The target is a GNAT family N-acetyltransferase: MLTRPDPFALPGRRRPDPSPAAVAALVECRKAKAAADLAEPEVAEMPGEPAVTAAGGEVRFVVRPRSLDDWRRWTQALGVHDAQGRAIGGALVARFTYRGVRARLVGEGVPALLGEALARGAR

The starting binder is a nanobody, numbered sequentially along its chain: DVQLVESGGGLVQPGGSLRLSCAASGFTSSIELMGWFRQAPGKEREFIGSIFIFNNITFYAVSEKGRFTISRDNSKNTLYLQMNSLRPEDTAVYYCAALVSRGGGVYVAYWGQGTLVTVSS

Co-folded model of the target and the binder:
């Protein structure tokens, strides 16, 4: 028994209350939007044409670094460390926490930059 | 100059595990990234995964499905590859590589000699 009838419920309320899971998801979405709004001016001048968005309760930093030094600068600026990332669709995707919210840093073109650098010393 | 030496390869049965090591020596303070690659007979060299030294961010090729784990020992300049649930298609020569910064955005790659892993019944 997770709920009880409310004896003070008003007539005419036809829409059921959202579930606890739906309320939690909305809260996470609002937190992510607020964090993205705070981040946008802070990273506006960083290299790689950054786009900061909020989706699904997550802040997303999408960048196109022109060099591995730019990628290093991004990870340092966002405090991304000790993270496990994946190379997906020509980008490196790393997940982290930003201002208490789930976040990801998407480095478009970073795998190609790595491949080019590694090819110089290829045997 | 940096030297990389892989070890830990060998013969293992399917479903088994191996841990490969890559010991780095020389001017190791300039290493910014280390990674693992493999090359099966008749195939091109395949990226497995890597780690950025300055912040320990690891990343893996999409084709890798969670069976392999990269880690390192900072005090020994050693990179590890833990391979689990090995399959015959994992048979390859496994290579360690390092990217060394020369300043000004210039990188030089160094490669080890490779260590053979054979997965067979």
């Amino acid at each position: 028994m997770l709920t009880r009838p409310d004896p003070f419920a008003l007539p005419g309320r036809r829409r059921p209350d959202p579930s606890p899971a739906a309320v939690a998801a909305l809260v996470e979405c609002r937190k992510a939007k607020a964090a993205a709004d705070l981040a946008e001016p802070e990273v506006a001048e960083m290299p790689g044409e950054p786009a900061v968005t909020a989706a699904g309760g997550e802040v997303r930093f999408v960048v196109r670094p022109r060099s591995l030094d730019d990628w290093r600068r991004w990870t340092q600026a966002l405090g991304v460390h000790d993270a496990q990332g994946r190379a997906i669709g020509g980008a490196l995707v790393a997940r982290f926490t930003y201002r208490g919210v789930r976040a990801r840093l998407v480095g478009e073109g970073v795998p190609a930059l790595l491949g080019e650098a590694l090819a110089r010393g290829a045997r | 100059d940096v030297q990389l030496v892989e070890s830990g390869g060998g013969l293992v049965q399917p479903g088994g595990s191996l841990r490969l090591s890559c010991a780095a020596s020389g001017f190791t303070s300039s290493i910014e990234l280390m990674g693992w690659f493999r090359q099966a007979p008749g195939k091109e060299r395949e990226f497995i995964g890597s780690i950025f030294i300055f912040n320990n961010i690891t990343f893996y090729a999409v084709s890798e499905k969670g069976r392999f784990t990269i880690s390192r020992d900072n005090s020994k300049n050693t990179l590890y590859l833990q391979m689990n649930s090995l399959r015959p298609e994992d048979t390859a020569v496994y290579y360690c590589a390092a990217l060394v910064s020369r300043g000004g955005g210039v990188y030089v790659a160094y490669w080890g000699q490779g260590t053979l892993v054979t997965v067979s019944s």

All structures and binding effects described here come from computation rather than measurement.

## Trial 1: A109P

A109P, in the binder's CDR3, is computed to be favorable. The alanine lies against L118 and G121 in a target helix, and proline keeps both while also reaching target A117 and R120. Its compact ring probably covers this surface more fully, and may stiffen the loop too. Nearby, binder W111 gains a hydrogen bond to the backbone of target L118. This variant becomes the running best.

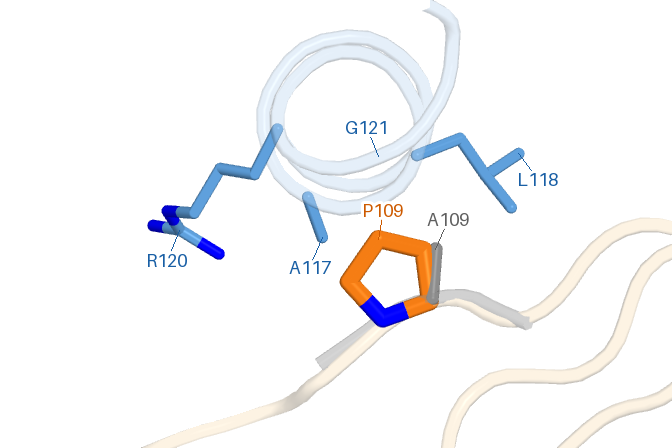
A109P beside target A117, L118, R120 and G121, with the old side chain in gray, the new one in orange and target residues in blue. Throughout, dashed lines are the polar contacts of just the one model drawn; the text follows the consensus of the predictions, so the two can differ.

## Trial 2: P109K

With P109K, predicted affinity falls sharply. Lysine retains contact with target L118 but gives up A117, R120 and G121, and binder F52 and I57 lose some contacts as well. A long, flexible, charged side chain seems a poor substitute for a ring that sits close against the helix. Proline stays.

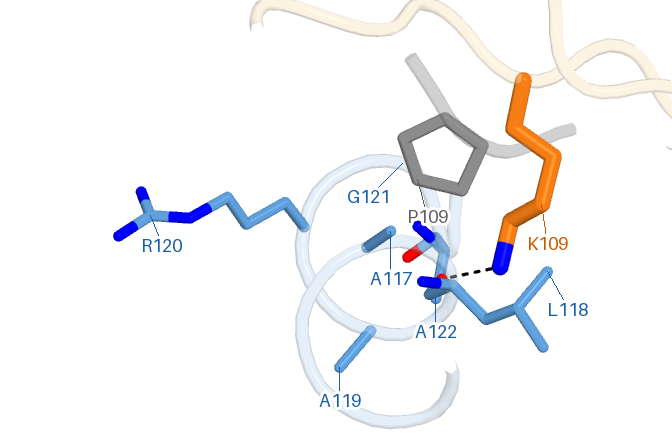
P109K with the target stretch from A117 to A122.

## Trial 3: F52Y

The CDR2 edit F52Y is computed to be unfavorable. Phenylalanine touches a hydrophobic cluster formed by target W71, L92 and L114. Tyrosine stays against W71 and forms a hydrogen bond to it, but leaves both leucines. The added hydroxyl may be hard to accommodate at the tip of an already large side chain. A new hydrogen bond does not guarantee a gain, and F52 is retained.

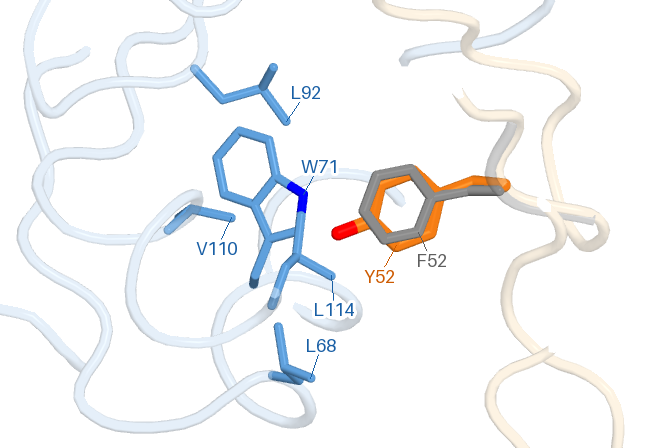
F52Y among target L68, W71, L92, V110 and L114.

## Trial 4: L99F

Predicted affinity falls steeply with L99F in CDR3. Leucine rests against target A117 and L118, whereas phenylalanine keeps only L118. Contacts also shift in CDR2, where binder F52 loses target L92 and binder I57 loses target H81 and A83. The ring is hydrophobic like leucine, so its bulk and shape are the likelier problem. The running best keeps L99.

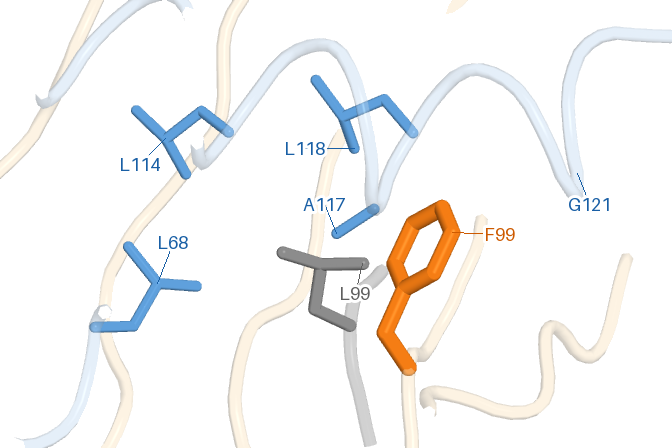
L99F near target L68, L114, A117, L118 and G121.

## Trial 5: N55G

N55G removes a CDR2 side chain, and predicted affinity rises. The asparagine hydrogen-bonds to target T75 and the backbone of V80, and touches H81. Glycine gives up all of these but preserves the main-chain hydrogen bond with target D82, while neighboring binder N56 gains one with target A83.

Glycine can adopt backbone angles that are costly for other residues, so it may let this turn settle more easily against the start of the target strand. The edit joins A109P in the running best.

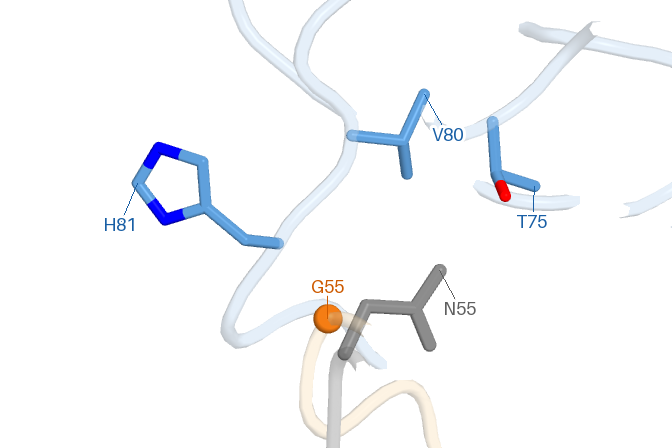
N55G next to target T75, V80 and H81.

## Trial 6: F59K

F59K, also in CDR2, is computed to be strongly unfavorable. Phenylalanine spans target W71 and the strand residues G85, R86, L92, V93 and A94. The lysine variant cannot be placed reliably on the target, so its contacts are unknown. A plausible reading is that the ring anchors the binder on a largely nonpolar patch, where a positive charge near target R86 would be costly. F59 remains.

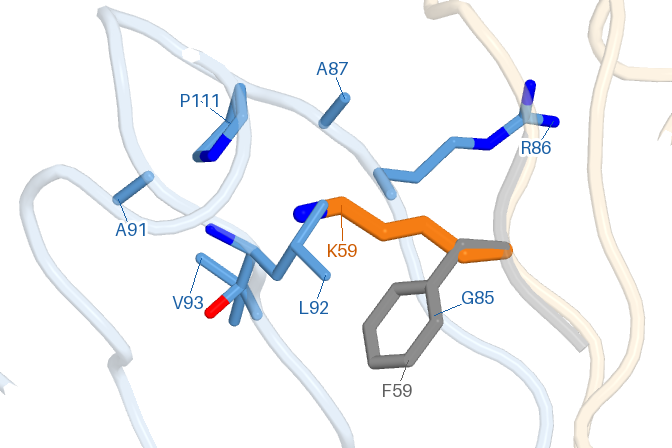
F59K, laid onto the earlier design's pose, with target G85, R86, A87, A91, L92, V93 and P111.

## Trial 7: P109N

Back in CDR3, P109N brings a large fall in predicted affinity. Asparagine touches target L118 and G121 and hydrogen-bonds to the L118 backbone, but lacks proline's contacts with A117 and R120. The main-chain bond between binder N56 and target A83 also disappears. An amide must shed water to bond at an interface, and its net contribution probably cannot replace proline's fit and rigidity. The edit is dropped.

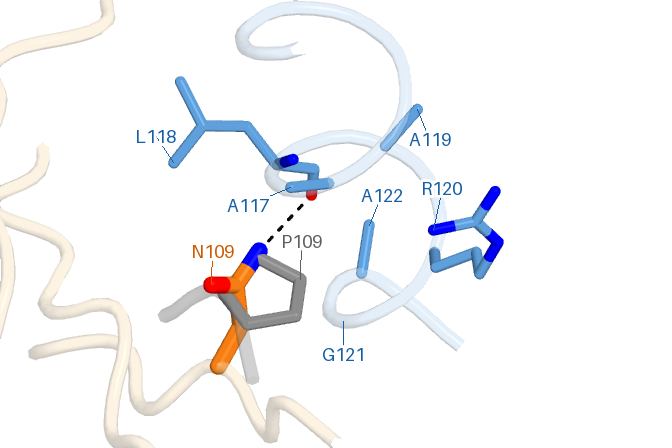
P109N alongside target residues A117 through A122.

## Trial 8: P109Q

P109Q is computed to be unfavorable. The longer amide hydrogen-bonds to the backbone of target A117 and L118 and lies against L118 and G121, while binder F52 and F59 lose some of their packing. The added reach may explain why glutamine costs less than asparagine. Still, each polar replacement trails proline, which stays in the running best.

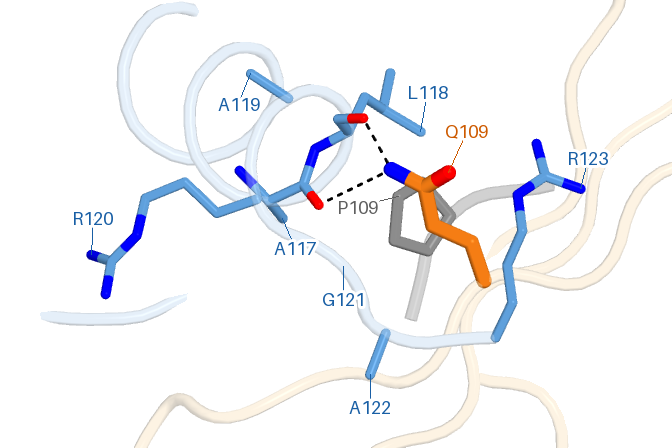
P109Q with target residues A117 through R123.

## Trial 9: L33W

Predicted affinity rises with L33W in CDR1. Leucine reaches only target L114, but tryptophan extends across both L114 and L118. These leucines lie about one turn apart on the same face of a helix, and the broad indole likely buries more of that hydrophobic face. Binder T58 also gains a hydrogen bond to the backbone of target A83. The running best now carries L33W+N55G+A109P.

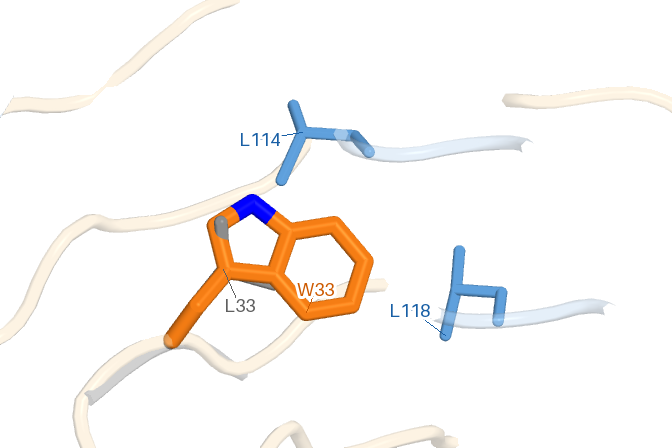
L33W beside target L114 and L118.

## Trial 10: L99I

The CDR3 edit L99I is computed to be unfavorable. Isoleucine preserves the contacts with target A117 and L118 and adds L68, so the local contacts do not explain the loss. Elsewhere, backbone hydrogen bonds from binder N56 to target D82 and from binder G105 to target D69 are lost, though other contacts form. Taken with L99F, this suggests that the site is sensitive to shape as well as hydrophobicity. Leucine is kept.

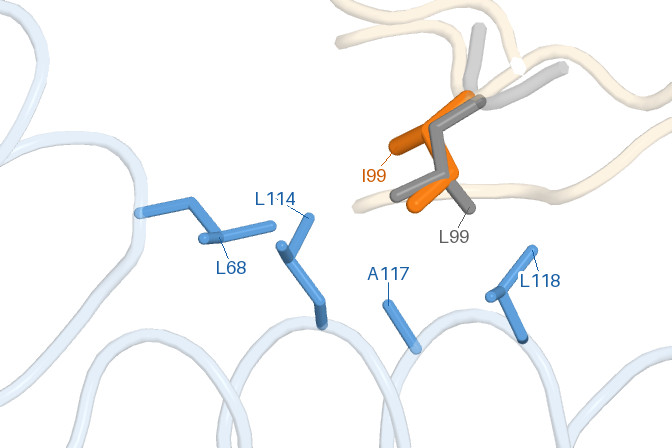
L99I among target L68, L114, A117 and L118.

## Trial 11: E32I

When E32I removes a charge from CDR1, predicted affinity falls. Glutamate has mixed surroundings: it forms a salt bridge with target R72 but sits near the negatively charged target D69. Isoleucine ends both interactions and touches target L68 instead, while binder F59 loses part of its footprint. The salt bridge appears to be worth more than relief from repulsion plus a nonpolar contact. E32 stays.

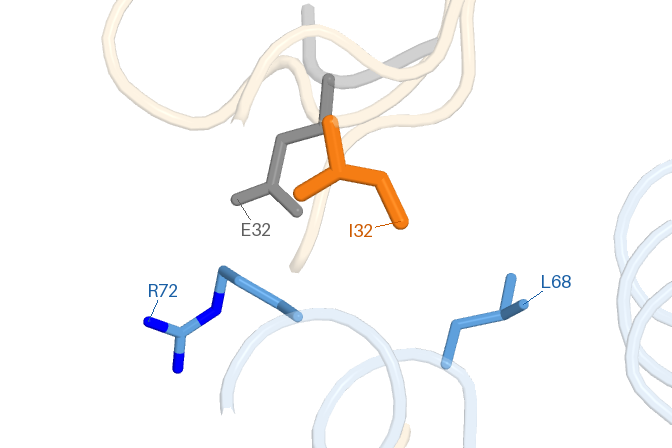
E32I with target L68 and R72.

## Trial 12: T58S

T58S in CDR2 leaves predicted affinity essentially unchanged. Serine loses threonine's side-chain hydrogen bond to the backbone of target A83, but the main-chain bonds with target A83 and G85 persist. This position seems to work mainly by pairing with the target strand, which either residue can do. With no clear gain, T58 is retained.

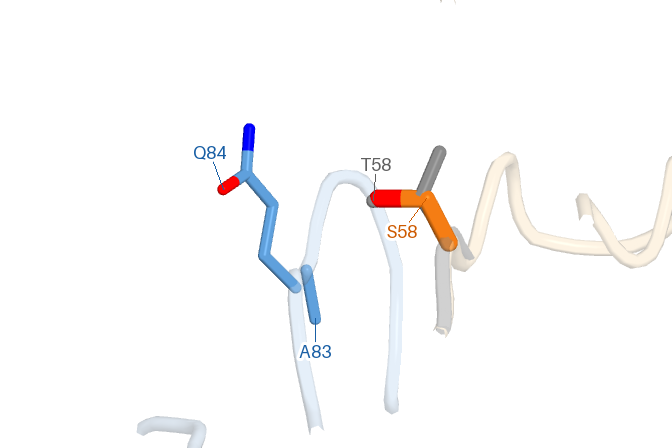
T58S next to target A83 and Q84.

## Trial 13: I57L

The neighboring edit I57L is computed to be about neutral. Leucine covers target T75, V80 and A83, as isoleucine does, and adds H81, while binder T58 loses its side-chain bond to target A83. This site apparently accepts either branching pattern, unlike binder position 99, where exchanging the same two residues matters. The running best keeps I57.

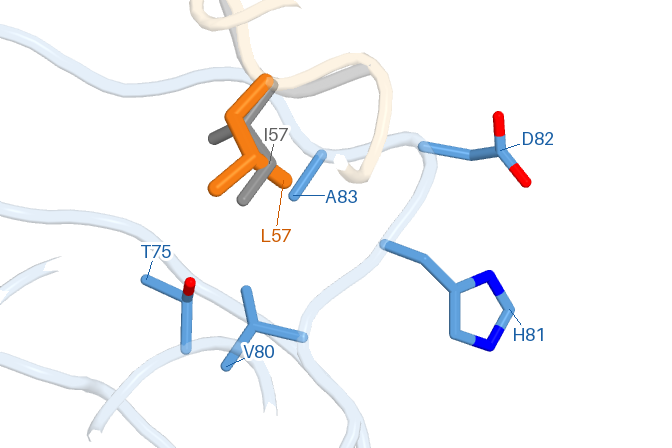
I57L among target T75, V80, H81, D82 and A83.

## Trial 14: W33V

With W33V in CDR1, predicted affinity falls. Tryptophan bridges target L114 and L118, whereas the short valine only grazes L114. Since both leucine and valine trail tryptophan, nonpolar character alone seems insufficient here, and reach across the helix face is probably what counts. W33 is carried forward.

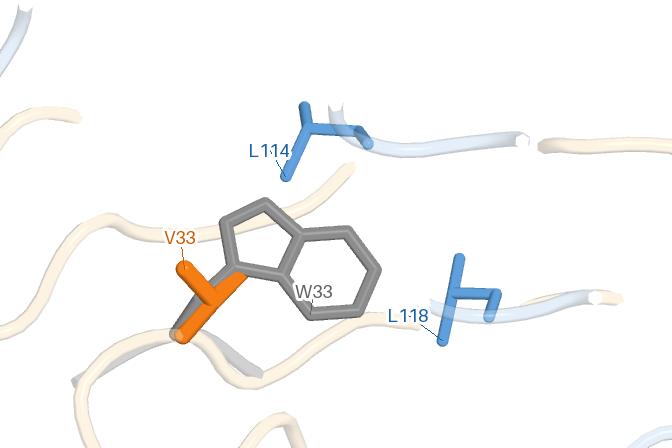
W33V near target L114 and L118.

## Trial 15: F52N

Predicted affinity holds roughly steady with F52N in CDR2. Asparagine makes only a glancing contact with target W71, in place of phenylalanine's packing against W71, L92 and L114. The contacts do not explain why this costs so little. The result does suggest that tyrosine's penalty has more to do with fitting its extra bulk than with leaving the leucines. F52 stays in the running best.

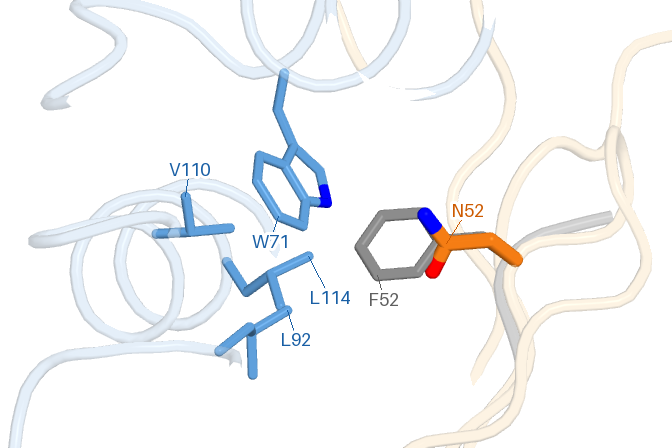
F52N with target W71, L92, V110 and L114.

## Trial 16: Y107M

Y107M, in CDR3, is computed to be unfavorable. Tyrosine lies against target L68 and hydrogen-bonds to target D69. Methionine keeps the L68 contact and gains a backbone hydrogen bond to target R120, but has no hydroxyl to offer D69. That missing polar group may account for the loss, although binder N56 and T58 also lose hydrogen bonds. The edit is not kept.

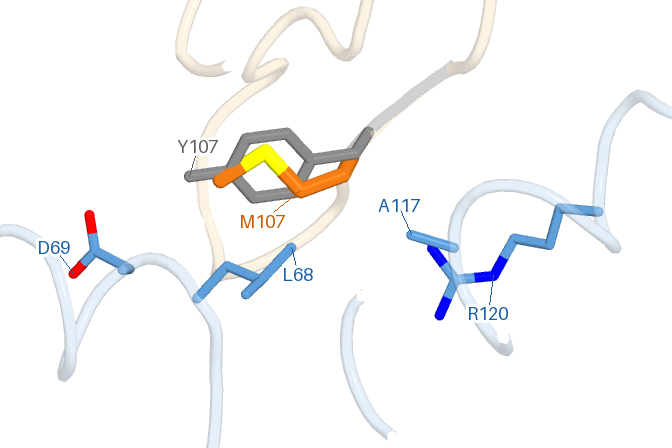
Y107M among target L68, D69, A117 and R120.

## Trial 17: N56D

N56D adds a negative charge to CDR2, and predicted affinity falls. Asparagine hydrogen-bonds to target D82 through both its side chain and its backbone. Aspartate has nearly the same shape, but puts a carboxylate beside that of D82 and makes its backbone bond with target A83 instead. Binder Y60 also loses its main-chain bond with target G85, so charge repulsion may be disturbing the strand pairing. N56 remains.

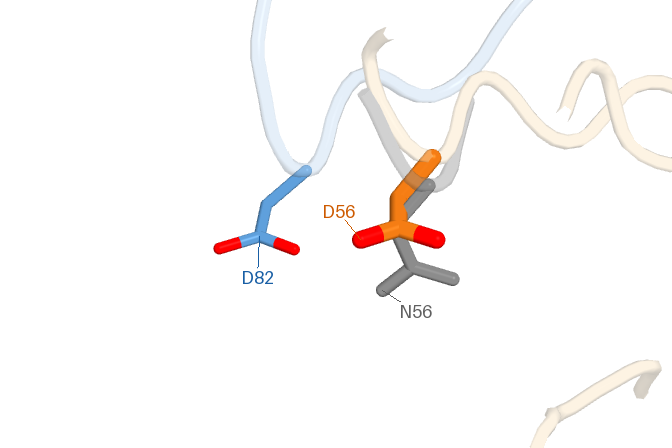
N56D beside target D82.

## The overall best

The overall best is L33W+N55G+A109P. Its predicted affinity is far above that of the starting design, and its interface is modelled with confidence.

Its sequence is: DVQLVESGGGLVQPGGSLRLSCAASGFTSSIEWMGWFRQAPGKEREFIGSIFIFGNITFYAVSEKGRFTISRDNSKNTLYLQMNSLRPEDTAVYYCAALVSRGGGVYVPYWGQGTLVTVSS

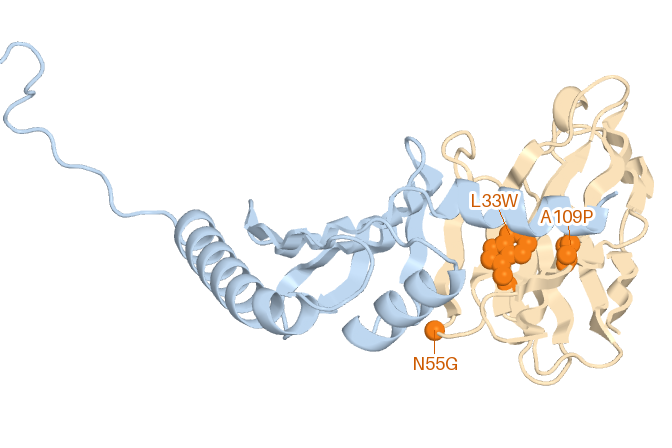
The whole final complex, with the target in pale blue, the binder in pale orange and the side chains that differ from the start as orange spheres.

## What this target wants from a binder

The predictions favor well-fitted nonpolar side chains over the target helix bearing L114, A117, L118 and G121. On the binder, that means a broad aromatic at 33, leucine at 99 and proline at 109, with framework F37 and W111 also touching target L118.

Along the target's D82 to A87 stretch, they favor backbone pairing through binder positions 55, 56, 58 and 60. Glycine suits 55, a neutral hydrogen-bond donor suits 56, and the aromatic ring at 59 appears to be an anchor. Near target D69 and R72, they favor keeping the hydrogen bond of binder Y107 and the salt bridge of binder E32. There is some latitude, since leucine at binder position 57, serine at 58 and asparagine at 52 each leave predicted affinity about the same.

The binder edits to avoid most, by their computed effects, are lysine at 59, lysine or asparagine at 109, and phenylalanine at 99. The predictions also disfavor glutamine at 109, isoleucine at 99, tyrosine at 52, a short side chain at 33, and a negative charge at 56 facing target D82.